Mutations in a minibinder directed at an HTH hxlR-type domain-containing protein

The target is an HTH hxlR-type domain-containing protein from Bacteroidota.

Target sequence: MTAIKETSTIQENKAYALAQCPVTYVMNRIGSYWKPIILYNLSHGDMRYSELKRAIPAVTEKVLIQHLKQLETDQLIIRDAKPVVPPFVTYRLSAAGHGLIPVIEAMANWAKEAAAGQYDVGKDVTD

Starting binder sequence: SKEKQIKQLKKLIKELKKIEKQLEKQYEDLQEKAANSKNPKKYFKQIIQVAIPMLVVRFALGLAMNELAKLQ

Predicted complex (target, then binder):
Amino acid sequence: MTAIKETSTIQENKAYALAQCPVTYVMNRIGSYWKPIILYNLSHGDMRYSELKRAIPAVTEKVLIQHLKQLETDQLIIRDAKPVVPPFVTYRLSAAGHGLIPVIEAMANWAKEAAAGQYDVGKDVTD
Amino acid sequence: SKEKQIKQLKKLIKELKKIEKQLEKQYEDLQEKAANSKNPKKYFKQIIQVAIPMLVVRFALGLAMNELAKLQ
């Protein structure tokens, strides 16, 4: 117990040093070009792989498959694979994935304004 | 016109990619400094100031690239 407690304290210090802050947590999970777009599409209903690929024509199949696996591992989406031939697979948001939709909507609104030239994106906001 | 929209999107994507690369370098440098620091909290404000724009820029890039793909 004492050795476990000391090891646990060291692990807590290392995890704190590596994890840094809550924004790093968010970046690690949805900080890609495509993951917020995938989640947003799924907010409108369950989708098959081919429907997601058609909604996001810019993403490659390799990257889309990789992102879907990562989102499932992070428990933001649920993959439902029916045991049939040919395979029938759909994706849907988990409870945690649904919780991110307001965040993604806020980013989408901000990005629309930035793309229209309403904001100076990046670090140089000096007058 | 459609051709003018494509040109504008390509220019926007190029500019956003430049900003993303700058932010990514700063973010990785700050994460490394914090991981090696006796007081990681002193870097949190700087990490937030880089991470939030980087998250938004990456999402904006995804939207712009997807829109460009739909026009082509």

All structures and binding outcomes here are predictions, with no experimental measurements behind them.

Step 1. The mutations p.Val56Leu/p.Gly62Phe are predicted to destabilize the complex greatly relative to the starting design, which remains the baseline. In binder helix 2, Val56 rests against target Trp110, and Gly62 grazes target Tyr33, Trp34 and Ile37. The mutant cannot be placed reliably on the target, so its contacts are unknown. A phenyl ring may not fit where glycine had no side chain, although the two mutations are not separated.

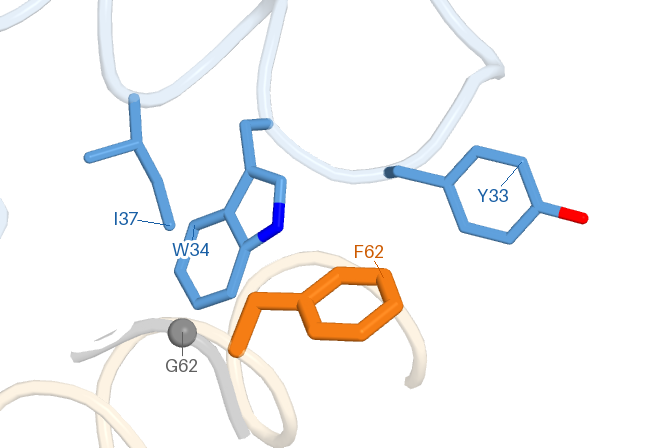
Binder mutation p.Gly62Phe, with the old residue in gray, the new side chain in orange and target Tyr33, Trp34 and Ile37 in blue. These views use one predicted model apiece and draw its polar contacts as dashes; only those that persist from model to model count as bonds in the text.

Step 2. With p.Arg58Gln/p.Ala60Phe, the design is expected to be a weaker binder, and the baseline stands. In helix 2, Gln58 keeps the arginine's contact with target Tyr33 but lacks its hydrogen bond to the backbone of target Gly31. Phe60 lies against target Trp110 and Ala111, where alanine only brushed the latter, while binder Leu12 loses target Ala115. The added aromatic packing apparently fails to offset the losses, but which of them matters is unclear.

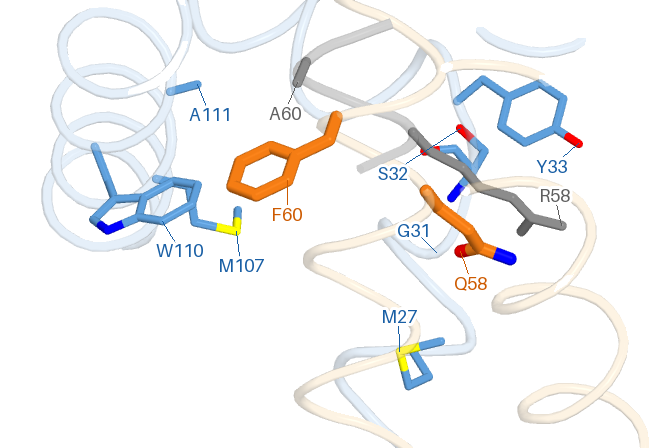
Binder mutations p.Arg58Gln/p.Ala60Phe among target residues including Gly31, Tyr33, Trp110 and Ala111.

Step 3. The pair p.Phe44Ala/p.Met65Ala is predicted to destabilize the complex severely and is discarded. Near opposite ends of helix 2, Phe44 contacts target Gln20 and Cys21, and Met65 contacts target Tyr33 and Trp34. Ala44 has no persistent partner, and Ala65 only skims target Trp34 and Ala58. Binder Gln31 also loses its hydrogen bond to target Thr24, though binder Pro40 gains target Asn13. Lost hydrophobic packing is the likely cause, with each position's share unknown.

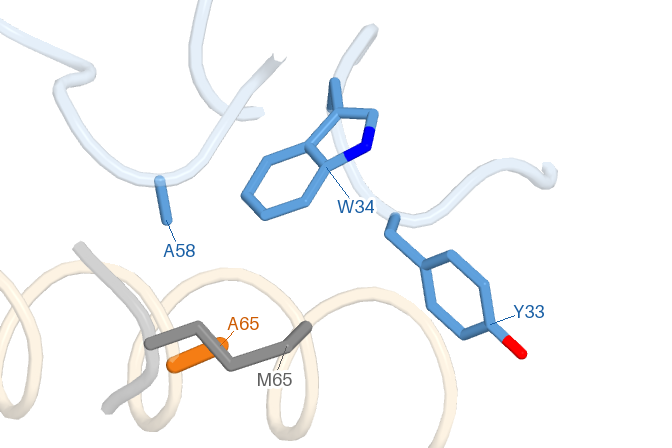
Binder mutation p.Met65Ala beside target Tyr33, Trp34 and Ala58.

Step 4. Introducing p.Ala35Trp/p.Ala60Trp leaves predicted stability about the same, and neither mutation is kept. Ala35, in helix 1, lightly touches target Ala17, whereas Trp35 finds no lasting contact. Trp60 extends from target Ala111 to Trp110 and Ala114, but binder Leu12 leaves target Ala115 and binder Glu20 loses its hydrogen bond to target Tyr33. Position 60 thus seems to have room for a large ring, without evident net benefit.

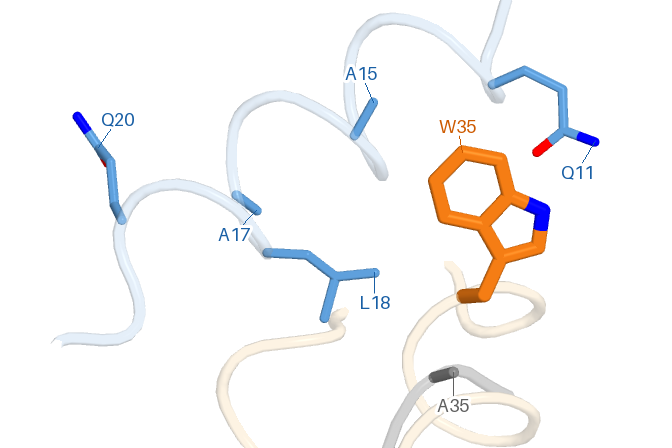
Binder mutation p.Ala35Trp with target Gln11, Ala15, Ala17, Leu18 and Gln20.

Step 5. The p.Glu20Lys/p.Lys41Ser variant is expected to be a far weaker binder and is set aside. In the baseline, Glu20 of helix 1 both lies against target Tyr33 and hydrogen-bonds to it, while Lys41 of helix 2 scarcely reaches target Tyr16. No dependable binding arrangement emerges for the mutant. Lysine reverses the charge at position 20 and cannot accept a hydrogen bond as a carboxylate does, making it the likelier, though unproven, cause.

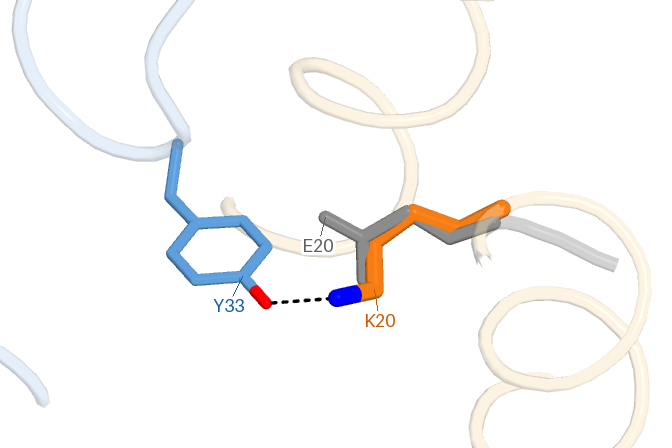
Binder mutation p.Glu20Lys next to target Tyr33.

Step 6. Together, p.Leu55Met/p.Leu61Ile are predicted to stabilize the complex, and both enter the baseline. In helix 2, Leu55 contacted target Met27, Ile30 and Met107; Met55 instead settles against target Val26 and Met27. Ile61 meets target Tyr33 just as leucine did. Binder Arg58 adds a contact with target Ser32, and binder Leu12 loses target Ala115. Flexible, unbranched methionine may follow this nonpolar helix surface more closely, but the gain can be assigned only to the pair.

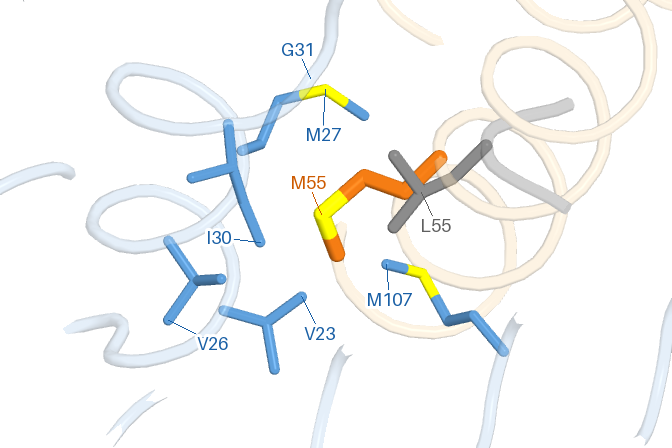
Binder mutation p.Leu55Met among target residues including Val26, Met27, Ile30 and Met107.

Step 7. Adding p.Ile48Thr/p.Arg58Met gives what is expected to be a stronger binder, which becomes the new baseline. Both sites are in helix 2. The smaller Thr48 retains isoleucine's contact with target Val23 and gives up target Cys21. Met58 lacks arginine's hydrogen bond to the backbone of target Gly31 but lies along the target loop of Gly31, Ser32 and Tyr33. That bond is therefore dispensable here, perhaps because a long nonpolar chain covers the loop without the cost of burying a charge. Thr48 may also contribute.

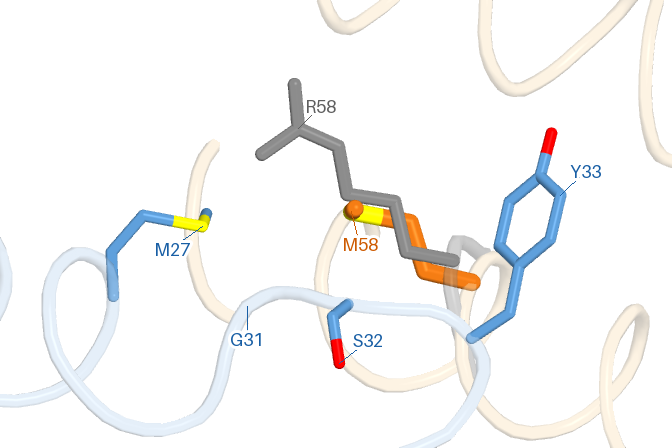
Binder mutation p.Arg58Met with target Met27, Gly31, Ser32 and Tyr33.

Step 8. For p.Gln31Leu/p.Phe59Thr, predicted binding is essentially unchanged, so the step 7 baseline holds. In helix 1, Leu31 trades the hydrogen bond to target Thr24 for nonpolar contact with target Leu18. In helix 2, Phe59 sits among target Pro36, Ile37, Ile104, Met107 and Ala108, of which Thr59 retains only Pro36 and Met107. New contacts may compensate: binder Leu12, Tyr27 and Ala60 meet target Ala115, Thr24 and Ala111, respectively.

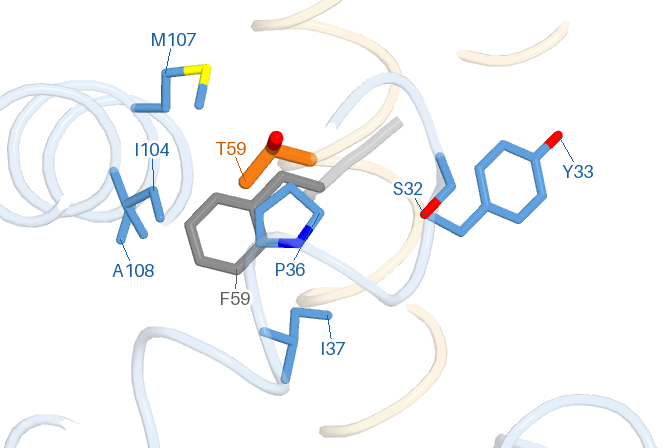
Binder mutation p.Phe59Thr among target residues including Pro36, Ile37, Ile104, Met107 and Ala108.

Step 9. The combination p.Gln22Lys/p.Phe59Thr is predicted neither to stabilize nor to destabilize the complex appreciably, and is not adopted. Binder position 22, in helix 1, makes no stable contact with either side chain. Thr59 keeps only target Met107, while binder Leu12, Ala60 and Leu63 gain target Ala115, Ala111 and Ala108, respectively. Despite its extensive packing, the phenyl ring again appears replaceable, possibly because other residues close in when it is removed.

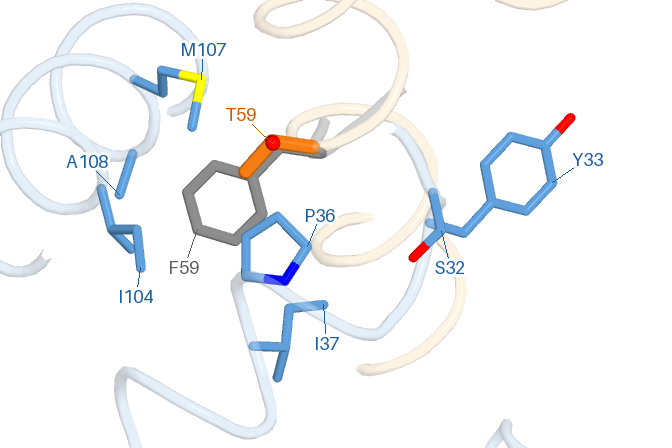
Binder mutation p.Phe59Thr with nearby target residues, including Pro36, Met107 and Ala108.

Step 10. Carrying p.Val56Pro/p.Phe59Ile, the design is expected to be a much weaker binder and is dropped. Pro56 preserves valine's contacts with target Met107 and Trp110, and Ile59 keeps target Pro36, Ile104 and Met107 while losing Ile37 and Ala108. The whole binder shifts, however: its Glu20 parts from target Tyr33 and its Tyr27 from target Met27, as its Leu12 reaches target Lys112 and its Leu16 target Ala111 and Ala115. Since position 59 tolerates threonine, which is also β-branched, suspicion falls on proline, whose missing backbone NH could distort helix 2.

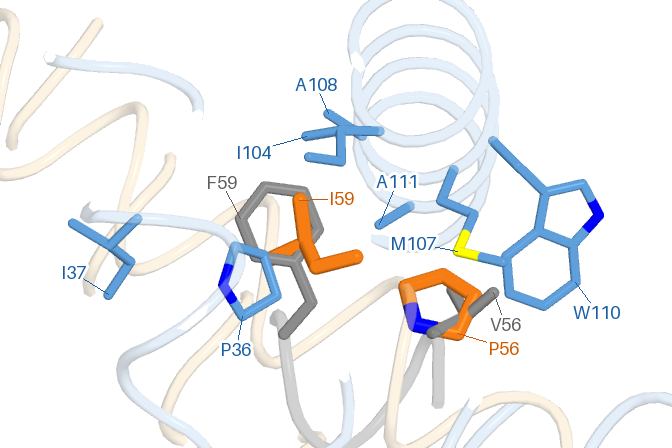
Binder mutations p.Val56Pro/p.Phe59Ile among target residues including Pro36, Ile104, Met107 and Trp110.

Step 11. The helix 1 mutations p.Glu15Ala/p.Glu32Asn have no clear effect on predicted stability, and the baseline is retained. Ala15 gives up glutamate's faint contact with target Gly122, and neither Glu32 nor Asn32 engages the target consistently. Binder Pro40 gains target Ala17. The result suggests that these acidic side chains contribute little to the interface.

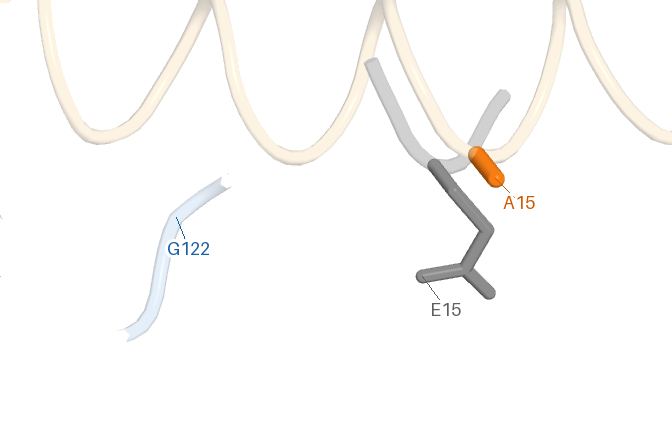
Binder mutation p.Glu15Ala near target Gly122.

Step 12. Combining p.Lys38Tyr/p.Asn66His is predicted to destabilize the complex substantially, and neither is carried forward. Position 38, in the binder's loop, has no sustained target contact before or after. Asn66, late in helix 2, hydrogen-bonds to the backbone of target Ala55 and Ala58 and nestles against target Ile56 and Pro57. His66 merely grazes this stretch, and binder Ala69 loses target Pro57. The small amide probably matches the exposed backbone in a way that the bulkier imidazole cannot.

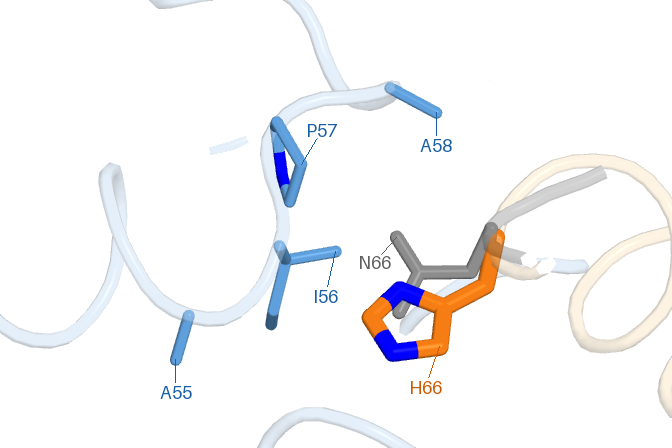
Binder mutation p.Asn66His beside target Ala55, Ile56, Pro57 and Ala58.

Step 13. From p.Gln31Arg/p.Asn66Phe a far weaker binder is expected, leaving the baseline in place. The original amides hydrogen-bond to the target, Gln31 to its Thr24 and Asn66 to the backbone of its Ala55 and Ala58. The mutant's placement is too uncertain to yield contacts. A phenyl ring cannot replace asparagine's hydrogen bonds, which agrees with step 12, though a cost from Arg31 is not excluded.

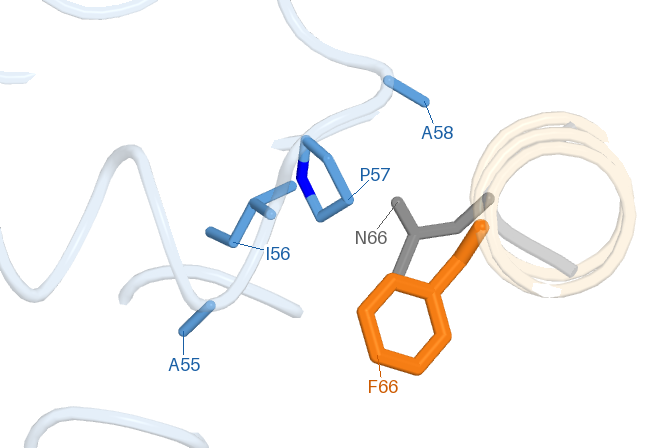
Binder mutation p.Asn66Phe with target Ala55, Ile56, Pro57 and Ala58.

Step 14. The p.Ile19Glu/p.Ser37Ala variant is expected to bind about as well as the baseline and does not replace it. Ile19, in helix 1, makes glancing contact with target Val121 and Gly122, which Glu19 does not maintain. Binder loop position 37 has no regular partner as serine or alanine. Both sites seem too peripheral for these changes to matter.

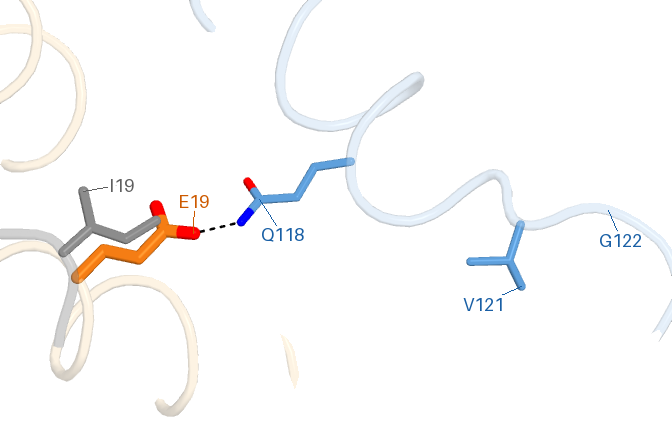
Binder mutation p.Ile19Glu near target Gln118, Val121 and Gly122.

Step 15. The mutations p.Lys38Gly/p.Met65Glu are predicted to destabilize the complex and are rejected. Binder position 38 still has no lasting contact. Glu65 loses methionine's packing against target Tyr33 and Trp34 and only brushes target Trp34 and Ala58, while binder Pro40 gains target Ala17. A carboxylate is plausibly a poor cover for these aromatic rings, although glycine might also loosen the binder's loop.

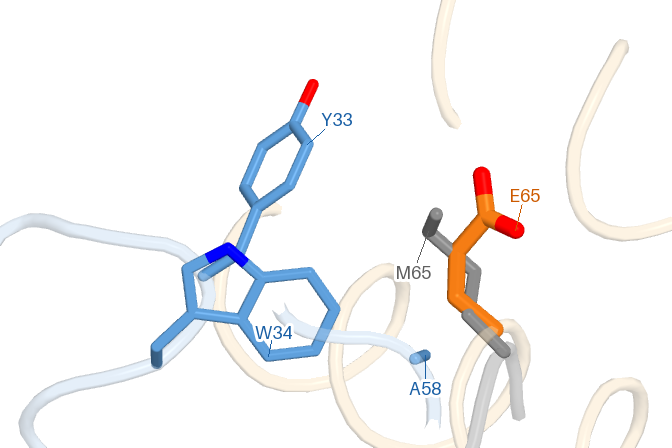
Binder mutation p.Met65Glu beside target Tyr33, Trp34 and Ala58.

Step 16. With p.Glu20Phe/p.Ser37Trp, a weaker binder is expected, and the baseline is unchanged. Phe20 keeps neither glutamate's hydrogen bond nor its packing with target Tyr33. Unlike serine, Trp37 just reaches target Lys14, which also gains a hydrogen bond to the backbone of binder Ala35. As in step 5, replacing Glu20 is the probable cost. Its packing may matter too, since losing just the bond is tolerated in step 4.

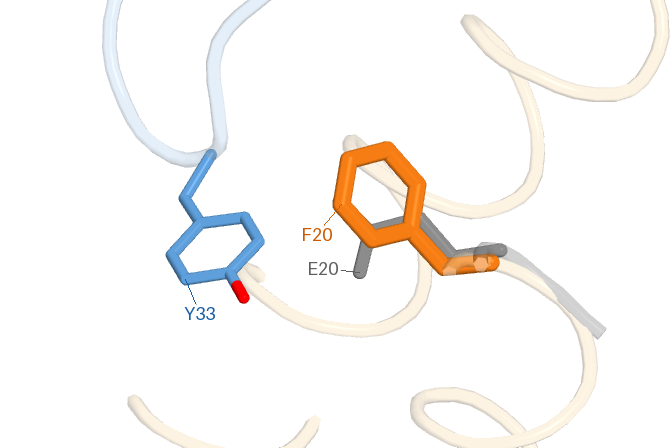
Binder mutation p.Glu20Phe with target Tyr33.

Step 17. After p.Lys38Gln/p.Met65Tyr, the complex is predicted to be about as stable as before, and the baseline stays. Gln38, like lysine, makes no persistent contact, and Tyr65 reproduces methionine's packing against target Tyr33 and Trp34. Set beside the alanine and glutamate variants, this suggests that position 65 needs a sizeable nonpolar surface, which either a thioether chain or an aromatic ring can supply.

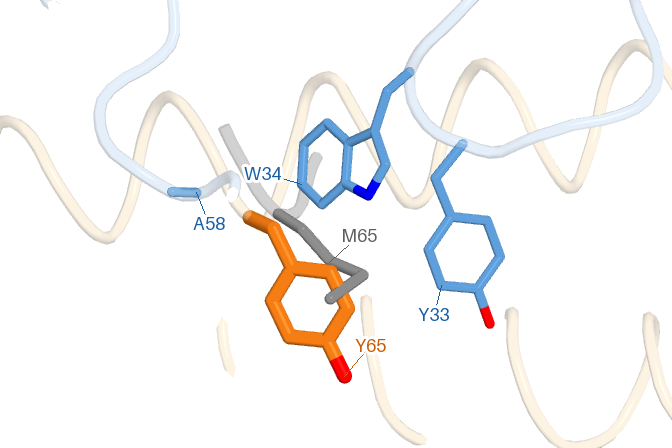
Binder mutation p.Met65Tyr beside target Tyr33, Trp34 and Ala58.

The best design overall is that of step 7, carrying p.Ile48Thr/p.Leu55Met/p.Arg58Met/p.Leu61Ile. It is expected to be a far stronger binder than the starting design, and its interface is modelled with confidence.

Final binder sequence: SKEKQIKQLKKLIKELKKIEKQLEKQYEDLQEKAANSKNPKKYFKQITQVAIPMMVVMFAIGLAMNELAKLQ

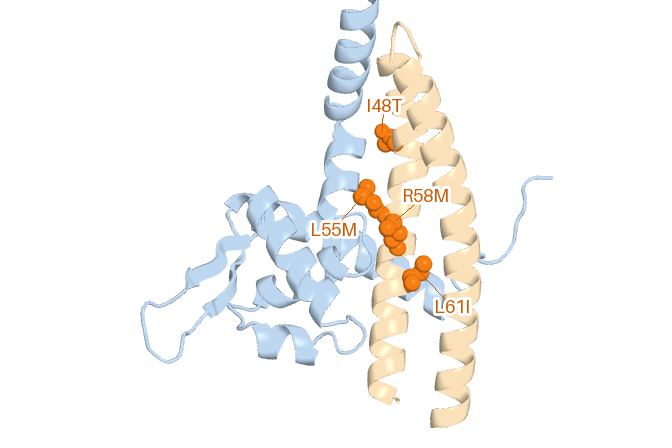
The whole final complex, with the target in pale blue, the binder in pale orange and the side chains that differ from the start as orange spheres.

Against this target, the predictions favor a largely nonpolar helix 2 face with a few well-placed polar groups. Binder Phe44, Thr48, Met54 and Met55 cover the target surface running from Ala17 to Met27, and binder Val56, Phe59 and Leu63 meet the patch around target Ile37, Met107 and Trp110. Binder Met58, Ile61 and Met65 gather around target Tyr33, joined by Lys17 and Glu20 from binder helix 1. The predicted gains come in pairs, Met55 with Ile61 and Thr48 with Met58.

The predictions also favor keeping binder Asn66 for the target backbone at Ala55 and Ala58, binder Glu20 for target Tyr33, and methionine or tyrosine at binder position 65 for target Tyr33 and Trp34. Binder position 59 tolerates threonine, including alongside leucine at 31, while extra bulk at 60 shows no advantage. Although every mutation is tested with a partner, the results argue against alanine or glutamate at 65, rings at 66, lysine or phenylalanine at 20 and proline at 56, and more tentatively against truncating Phe44 or placing a large ring at Gly62.